# A minibinder against a C-type lectin-like protein

Our target was a C-type lectin-like protein from Neoheterodontei, or possibly one domain of it.

Target sequence: MTTFLLLFGLTLCVLKFPSSTHGQAAYSICLDGWLAFNGSCYLLAHGDVKLTFTGAEHFCRQHINSHLVHVNDALENAFIKDHLRNLKPNNWWMGITDEDIEGVWKWFDTDKVASFTDWQPNDHTHNNEDCAVFAVGDDFKWVDTYCTHNSYLYTPICETPSRSCEEELVVG

Starting binder: NLTEEMFEVFQQMQKEEIQILEKLIEMEKKDSDESRKELSELRSIFNSLYSEFYELYQKIKNQ

Computed backbone of the complex, before any changes:
């Protein structure tokens, strides 16, 4: 996998590519160290960062007011998993919970019921395991776990919308 | 010009990335020697495009 770091997005904006010629060329501008995909920027926190779910959500807020990753479709899920496969084995937080209604998984920040999921078979029905991770043990299939238990500490993946070239070209 | 050429390469990179991801999704259901070969070919194409993009970027940066 190659990196789509800030180099691509910033360089493209500065050069003012003729995006209107192609009709839907959405340039992704992401900070250095963030991955770009389909209008979003993703931070894979360093593997030594081990937090509860609530700690991980706070971590993302402290990084340009991002949120724990939302996974909206199969392509986004595949993109994330491909990057995680290239890193040291680890489990990673996503921003999904079923704290409100057991078995009804919603994205934390939007309160929308998840339409796409990638659960390890029969692994999201445990009582009191109201949060979820990409689990390395099953090729990053989703596994439910405890949100606040100090024995269940994982690494955040943060997400924020990417900036467009039009937003970057603010005239001073 | 170099700017248009770099943009065209970037767009091809995005297309190749989508094909790689679609292949990875397919391989989760059925992994085979044929699908592994196809993935390797897609990644090789992507890496070639990335090298071309980087060379164009360096030419523009050094103007």
């Amino acid at each position: 996998m190659t990196t789509f770091l800030l180099l691509f997005g910033l360089t493209l904006c500065v050069l003012k590519f003729p995006s209107s010629t192609h009709g839907q060329a959405a340039y992704s501008i992401c900070l250095d160290g963030w991955l770009a995909f389909n209008g979003s920027c993703y931070l894979l926190a360093h593997g030594d960062v081990k937090l509860t779910f609530t700690g991980a959500e706070h971590f993302c807020r402290q990084h340009i007011n991002s949120h724990l990753v939302h996974v909206n479709d199969a392509l986004e899920n595949a993109f994330i998993k491909d990057h995680l496969r290239n890193l040291k084995p680890n489990n990673w937080w996503m921003g999904i919970t079923d704290e409100d209604i057991e078995g009804v998984w919603k994205w934390f920040d939007t309160d929308k019921v998840a339409s796409f999921t990638d659960w390890q078979p029969n692994d999201h029905t445990h009582n009191n395991e109201d949060c979820a991770v990409f689990a390395v043990g099953d090729d990053f299939k989703w596994v439910d776990t405890y949100c606040t238990h100090n024995s269940y500490l994982y690494t955040p993946i943060c997400e924020t919308p990417s900036r467009s070239c039009e937003e970057e070209l603010v005239v001073g | 010009n170099l700017t248009e050429e770099m943009f065209e390469v970037f767009q091809q990179m995005q297309k190749e990335e989508i094909q790689i991801l679609e292949k990875l999704i397919e391989m989760e259901k059925k992994d085979s020697d044929e699908s592994r070969k196809e993935l390797s070919e897609l990644r090789s194409i992507f890496n070639s495009l990335y090298s071309e993009f980087y060379e164009l970027y360096q030419k523009i940066k050094n103007q």

Every structure and every change in binding you will meet here was computed; none was measured.

## Along the binder's first helix

The first mutant carried E17K and L24V, both in helix 1. Binder E17 had grazed target F37 and F79, and L24 had rested against target D82. With these substitutions, the complex was predicted to be far less stable than with the parent, our starting design. No reliable pose emerged, so we could only speculate: valine is shorter than leucine and less comfortable in a helix, but the charge reversal might also have mattered.

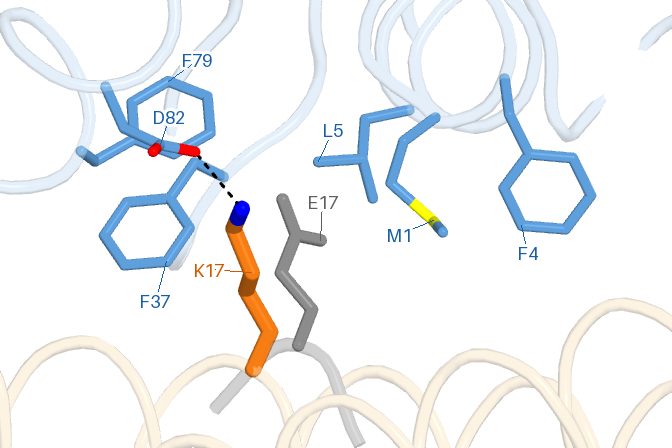
E17K near target F37, F79 and D82, with the old side chain gray, the new one orange and target residues blue. In every panel, a dashed line is a polar contact in that particular model; the text goes by what most predictions agree on, which may be fewer bonds.

Next came F7H and D33E. Binder F7 had lain against target F17, A25 and Y27, while D33, in helix 2, had no lasting contact. Per the model, the pair probably enhanced recognition, and this mutant became the parent. H7 kept only the contact with F17, and E33 stayed clear of the target. Histidine offers a smaller, more polar ring, which might suit a partly exposed site, but the contacts did not explain the gain.

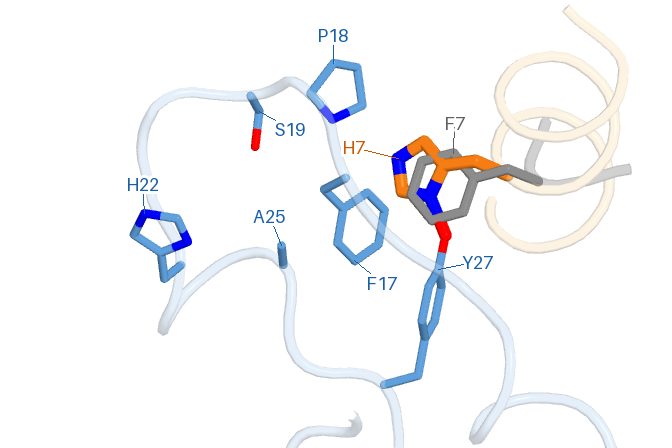
F7H beside target F17, A25 and Y27.

We then had I25L, E28D and Y50A. Binder I25 had sat against target A74, L75 and A78. E28 had formed salt bridges with target K81 and R85, close to the acidic D118 and D139, and Y50 had touched target F8. Set against the parent, this mutant was a much weaker predicted binder, and it could not be placed with confidence. Aspartate may have been too short for the salt bridges, or leucine the wrong shape for the helical surface.

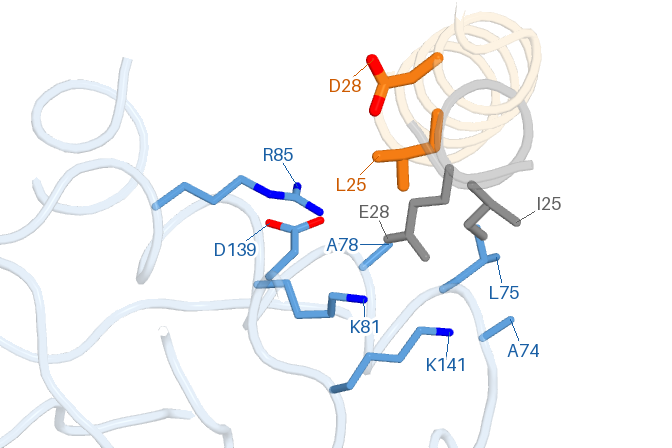
E28D and I25L laid onto the parent's pose, near target A74, L75, A78, K81 and R85.

## Around target D82 and F37

Now consider M6F, R43H and F46R. In helix 1, M6 had contacted target L15. In helix 2, R43 had touched target M1 and paired with D82, while F46 had skimmed target F4. Predicted binding worsened sharply, leaving no trustworthy structure. Histidine is shorter than arginine and mostly uncharged, so a lost salt bridge was plausible, though either companion substitution could have contributed.

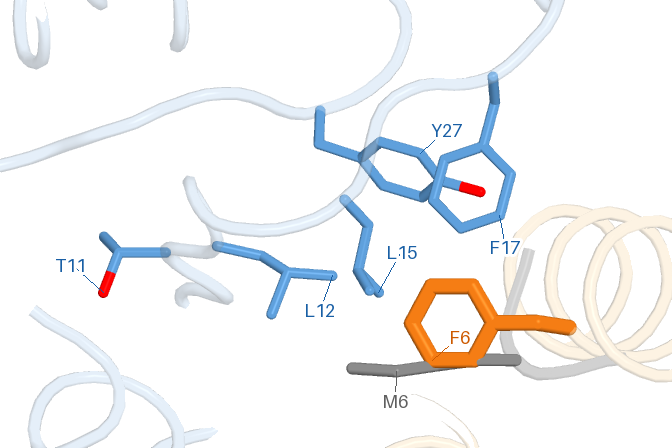
M6F among target L12, L15, F17 and Y27.

The following mutant combined F10Y with R43Q. Binder F10 had nestled against target F8, L12 and Y27, and R43 still held its salt bridge to D82. In the prediction, this mutant engaged the target far less strongly than the parent did, and its pose was uncertain. Glutamine cannot supply arginine's charge. Removing R43 had now twice accompanied a large loss, although never on its own.

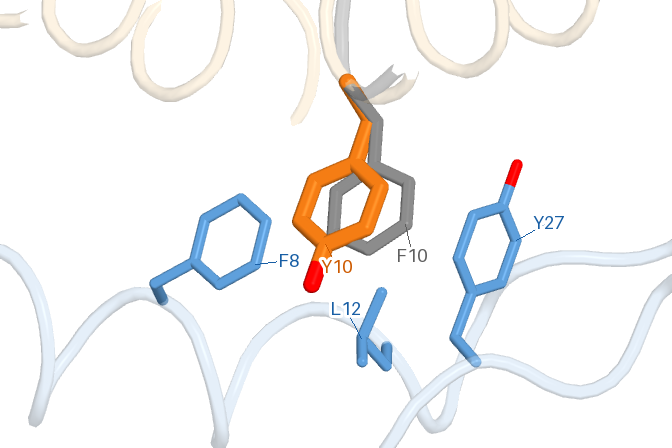
F10Y laid onto the parent's pose, with target F8, L12 and Y27.

Then came H7M and L21V. Binder H7 had touched target F17, and L21 had occupied a hydrophobic patch made of target F37, L75, A78 and F79. Once the binder acquired both, the modelled complex was much less stable, with no dependable pose. Valine probably could not reach as far into that patch, but we could not separate this from losing the histidine.

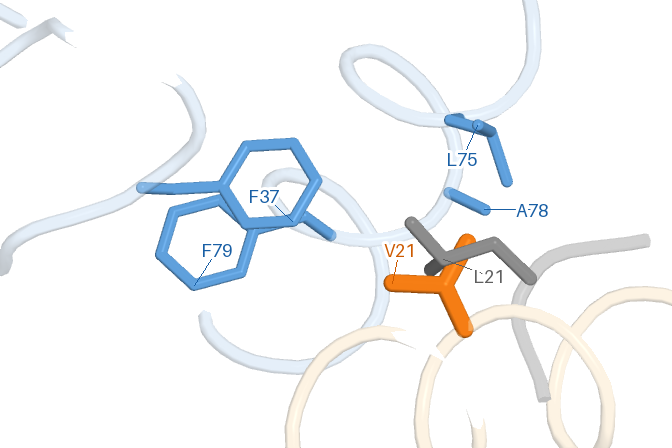
L21V facing target F37, L75, A78 and F79.

Another mutant paired E4D with L21N. Binder E4 had made no persistent contact, while L21 filled the same patch. According to the model, these substitutions probably impaired recognition severely, and again the binder's position was unresolved. Asparagine would put a polar amide among nonpolar side chains. Taken with valine, that suggested the site needed both leucine's reach and its hydrophobicity.

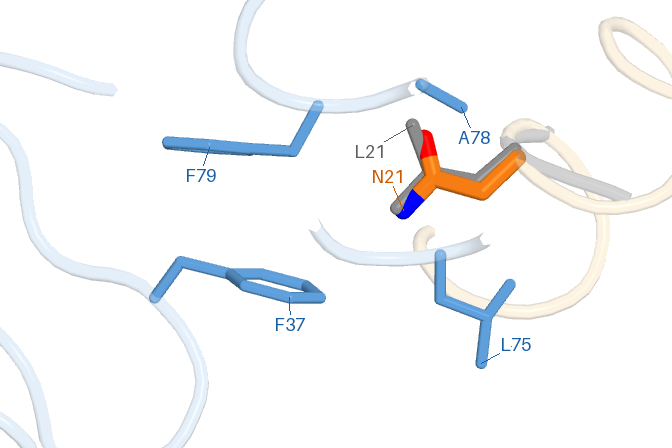
L21N laid onto the parent's pose, with target F37, L75, A78 and F79.

## Target Y27 and the edge near L75

F10Y returned, this time with S32T. Binder F10 had contacted target F8, L12 and Y27; S32, in the loop between the binder's helices, had no regular partner. This mutant was a stronger predicted binder and became the parent. Y10 kept only Y27, T32 made no steady contact, and binder T3 gained target L15. Tyrosine retains a ring for stacking while adding a polar tip, which may have suited this loop, though neither substitution was isolated. Notice that this also pointed to R43Q as the likelier problem in the earlier pair.

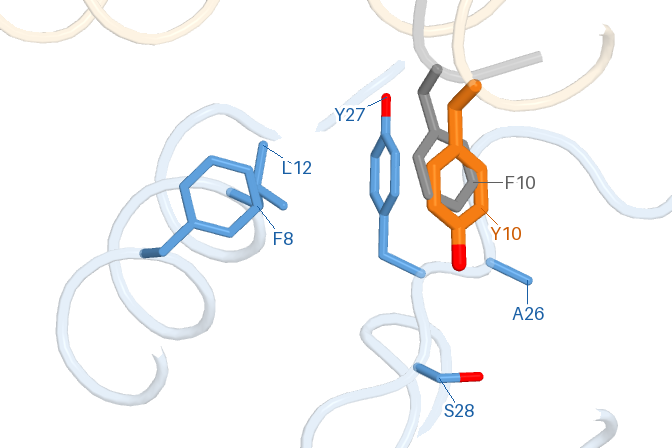
F10Y with target F8, L12, A26, Y27 and S28.

Next, take Q19K and E22K in helix 1. Binder Q19 had stayed off the target, and E22 had only brushed target L75. Predicted binding held about level, and we kept the parent. The pose shifted, but K19 still had no partner and K22 still just reached L75. Both positions were presumably exposed enough to accept a positive charge.

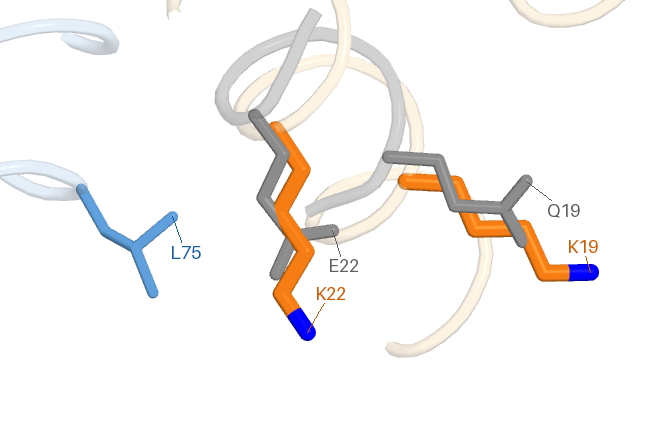
E22K and Q19K near target L75.

E22K also appeared with Q58E. Binder E22 had that same light touch on L75, and Q58, in helix 2, had no stable contact. The mutant was computed to engage the target about as strongly as the parent, which stayed. Despite another shift in pose, K22 grazed L75 and E58 remained free, suggesting that charge mattered little at either site.

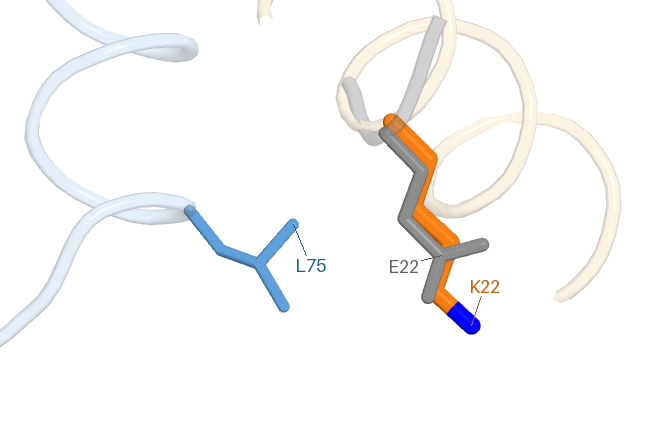
E22K alongside target L75.

## The binder's two ends and the target's N-terminal helix

The next mutant held M6N, I18V and Y57H. Binder M6 had leaned on target L12, I18 on target F37, and Y57, late in helix 2, on target T11 and L12. With all three, the complex was expected to be far less stable, and no convincing pose was found. Each substitution shrank a side chain at a largely nonpolar contact, so the cost may have been shared.

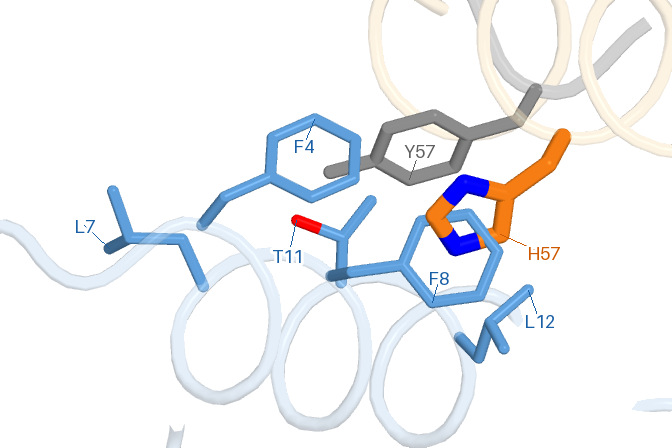
Y57H laid onto the parent's pose, near target F8, T11 and L12.

Then we had T3L and H7L. Binder T3 had touched target L15 and F17. H7 had contacted target F17 and A25 and made a backbone hydrogen bond with Y27. Per the model, the pair probably impaired recognition greatly. In a shifted pose, L3 kept L15, and L7 lay against F17 and Y27 without the hydrogen bond. Binder Y50 picked up target F8, but I18 lost F37. The extra hydrophobic bulk may have drawn the binder away from a better fit.

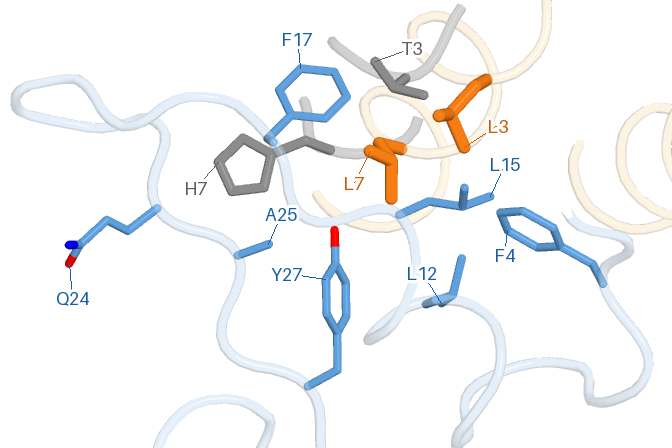
H7L and T3L with target L15, F17, A25 and Y27.

T3E and Y57E followed. Binder T3 had met target L15 and F17, and Y57 had met target T11 and L12. Against the parent, this was a far weaker predicted binder, with no credible placement. Both substitutions brought a charge toward nonpolar surface, which can be costly, but this mutant alone could not tell us whether both mattered.

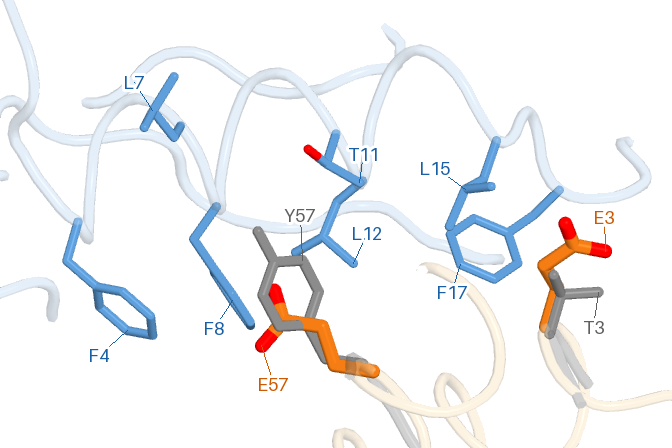
Y57E and T3E laid onto the parent's pose, near target T11, L12, L15 and F17.

Consider now Q11F, I18V and Y57F. Binder Q11 had no consistent contact, I18 had pressed on target F37, and Y57 on target T11 and L12. Here predicted binding worsened. F11 just reached target H22, and F57 kept only L12. V18 left F37 and merely brushed L75, while binder I25 lost L75. Shortening position 18 may therefore have loosened the hydrophobic patch, although the other substitutions could not be cleared.

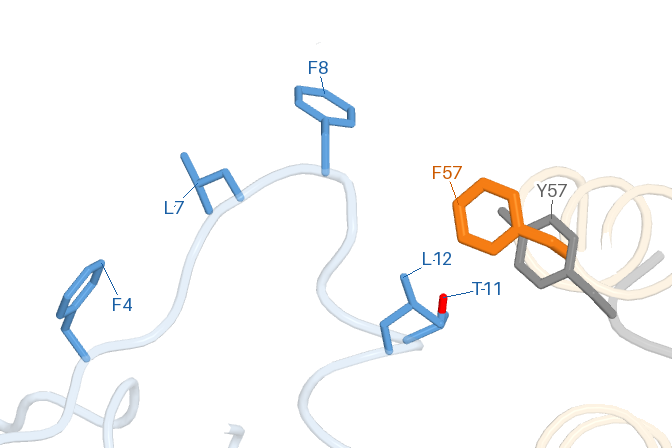
Y57F beside target F8, T11 and L12.

The next combination was Q11E, Y50K and Y57V. In this parent, neither binder Q11 nor Y50 held a steady contact, and Y57 lay on target T11 and L12. The mutant was predicted to engage the target more strongly, and it became the parent. E11 and K50 touched nothing consistently, V57 only skimmed L12, and binder T3 lost target L15. The contacts did not account for the improvement. Perhaps the charged residues suited exposed helical positions; at any rate, position 57 did not seem to need a ring.

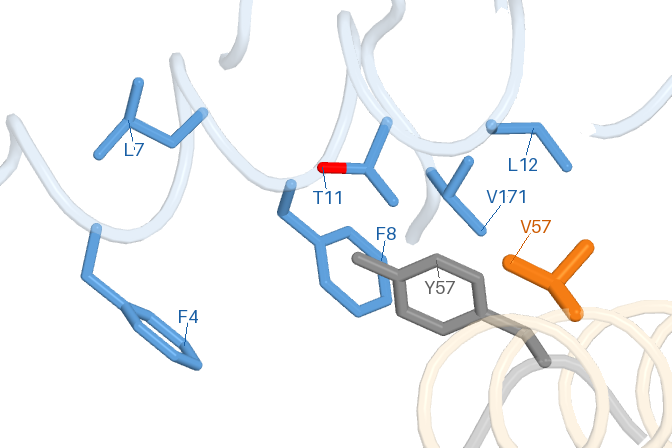
Y57V near target F8, T11 and L12.

## The rim and the central patch

E22K and Q58E were tried again on this new parent, where binder E22 still grazed target L75 and Q58 was still free. With both, the modelled complex was about as stable as before, so the parent remained. The two positions kept their contact pattern, and binder Y54 gained target F8 to no evident benefit. Again, these looked like tolerant surface sites.

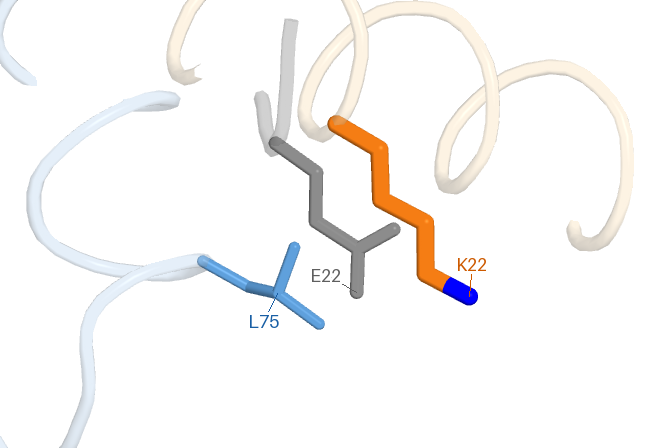
E22K at the edge of target L75.

Then came L24F and Y54Q. Binder L24 had rested against target D82, and Y54 had no lasting partner. The model indicated that recognition was probably badly impaired, and it settled on no firm pose. A phenyl ring might have crowded the neighboring salt bridges. With the earlier valine, this hinted that leucine was the right size, though both mutants carried a second substitution.

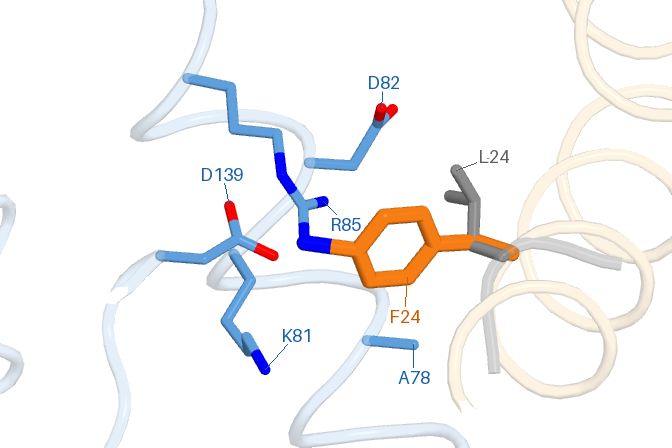
L24F among target A78, K81, D82 and R85.

Another mutant carried I18T and V57P. Binder I18 had contacted target F37, and V57 had lightly touched target L12. Compared with the parent, it was a weaker predicted binder. The pose moved: T18 only brushed target L75, and P57 had no steady contact. Binder H7 gained a backbone hydrogen bond with Y27 but lost A25, and I60 lost target L15. Threonine, like valine, seemed too short for F37, and proline may have distorted helix 2.

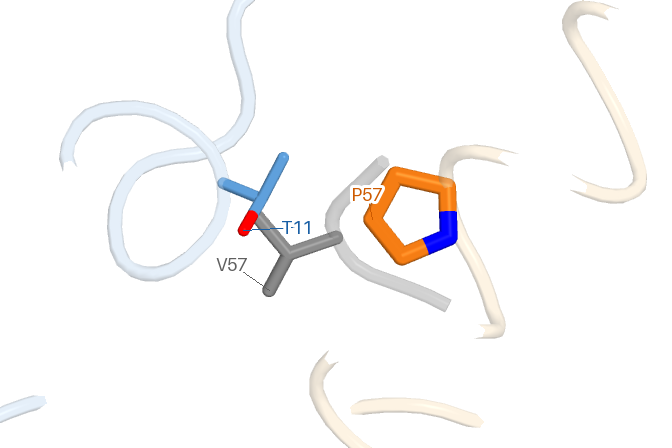
V57P near target T11, with the parent laid onto the new pose.

We also had T3E with V57Y. Binder T3 now lay against target K16, and V57 skimmed L12. Predicted binding held roughly steady, and the parent stayed. In a shifted pose, E3 grazed target F17 and Y27, and Y57 settled on L12, while H7 lost A25, I25 lost L75 and I60 lost L15. Gains and losses may have cancelled. Since T3E was tolerated here, Y57E looked the likelier cause of the earlier loss, although the parents differed.

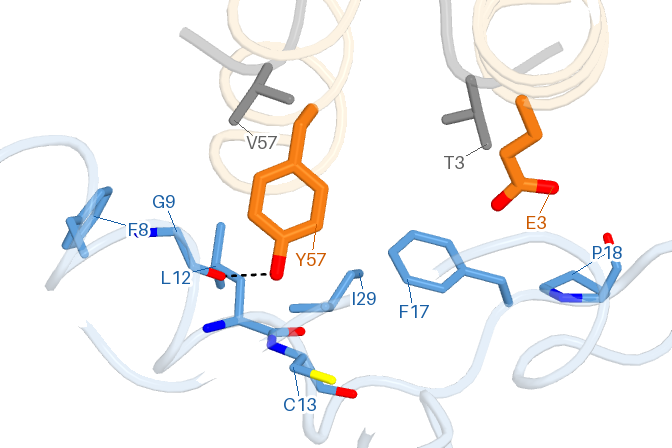
V57Y and T3E with target F8, L12, F17 and P18.

## The whole interface

The best design carried F7H, F10Y, Q11E, S32T, D33E, Y50K and Y57V. It was predicted to bind far better than the start, with a confidently modelled interface.

Final binder: NLTEEMHEVYEQMQKEEIQILEKLIEMEKKDTEESRKELSELRSIFNSLKSEFYELVQKIKNQ

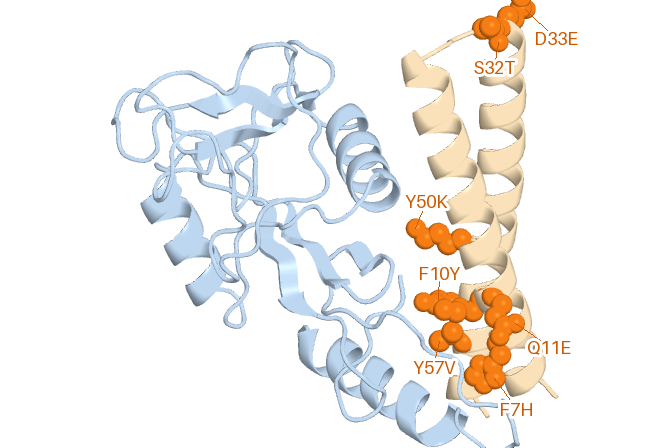
The final complex, with the target pale blue, the binder pale orange and the substituted side chains as orange spheres.

So what did this target want? The predictions favored an intact hydrophobic center: binder I18 on target F37, L21 among F37, L75, A78 and F79, and I25 on A74, L75 and A78. Beside it, they favored leucine at 24 and long charged side chains, with binder E28 reaching target K81 and R85, and R43 reaching D82.

Near target Y27, they favored rings that can also hydrogen-bond. In the final model, binder H7 touched A25 and bonded to Y27, while Y10 lay on Y27 and bonded to the backbone of target S28. Binder M6 and F53 also contacted Y27, and I60 met target L15. Binder positions 11, 19, 22, 50 and 58 accepted charges, and 57 took valine or tyrosine.

Remembering that every substitution came with others, the predictions argued against shorter or polar residues at 18 and 21, resizing L24, shortening E28, removing the charge at 43, purely hydrophobic replacements for H7, and glutamate or proline at 57.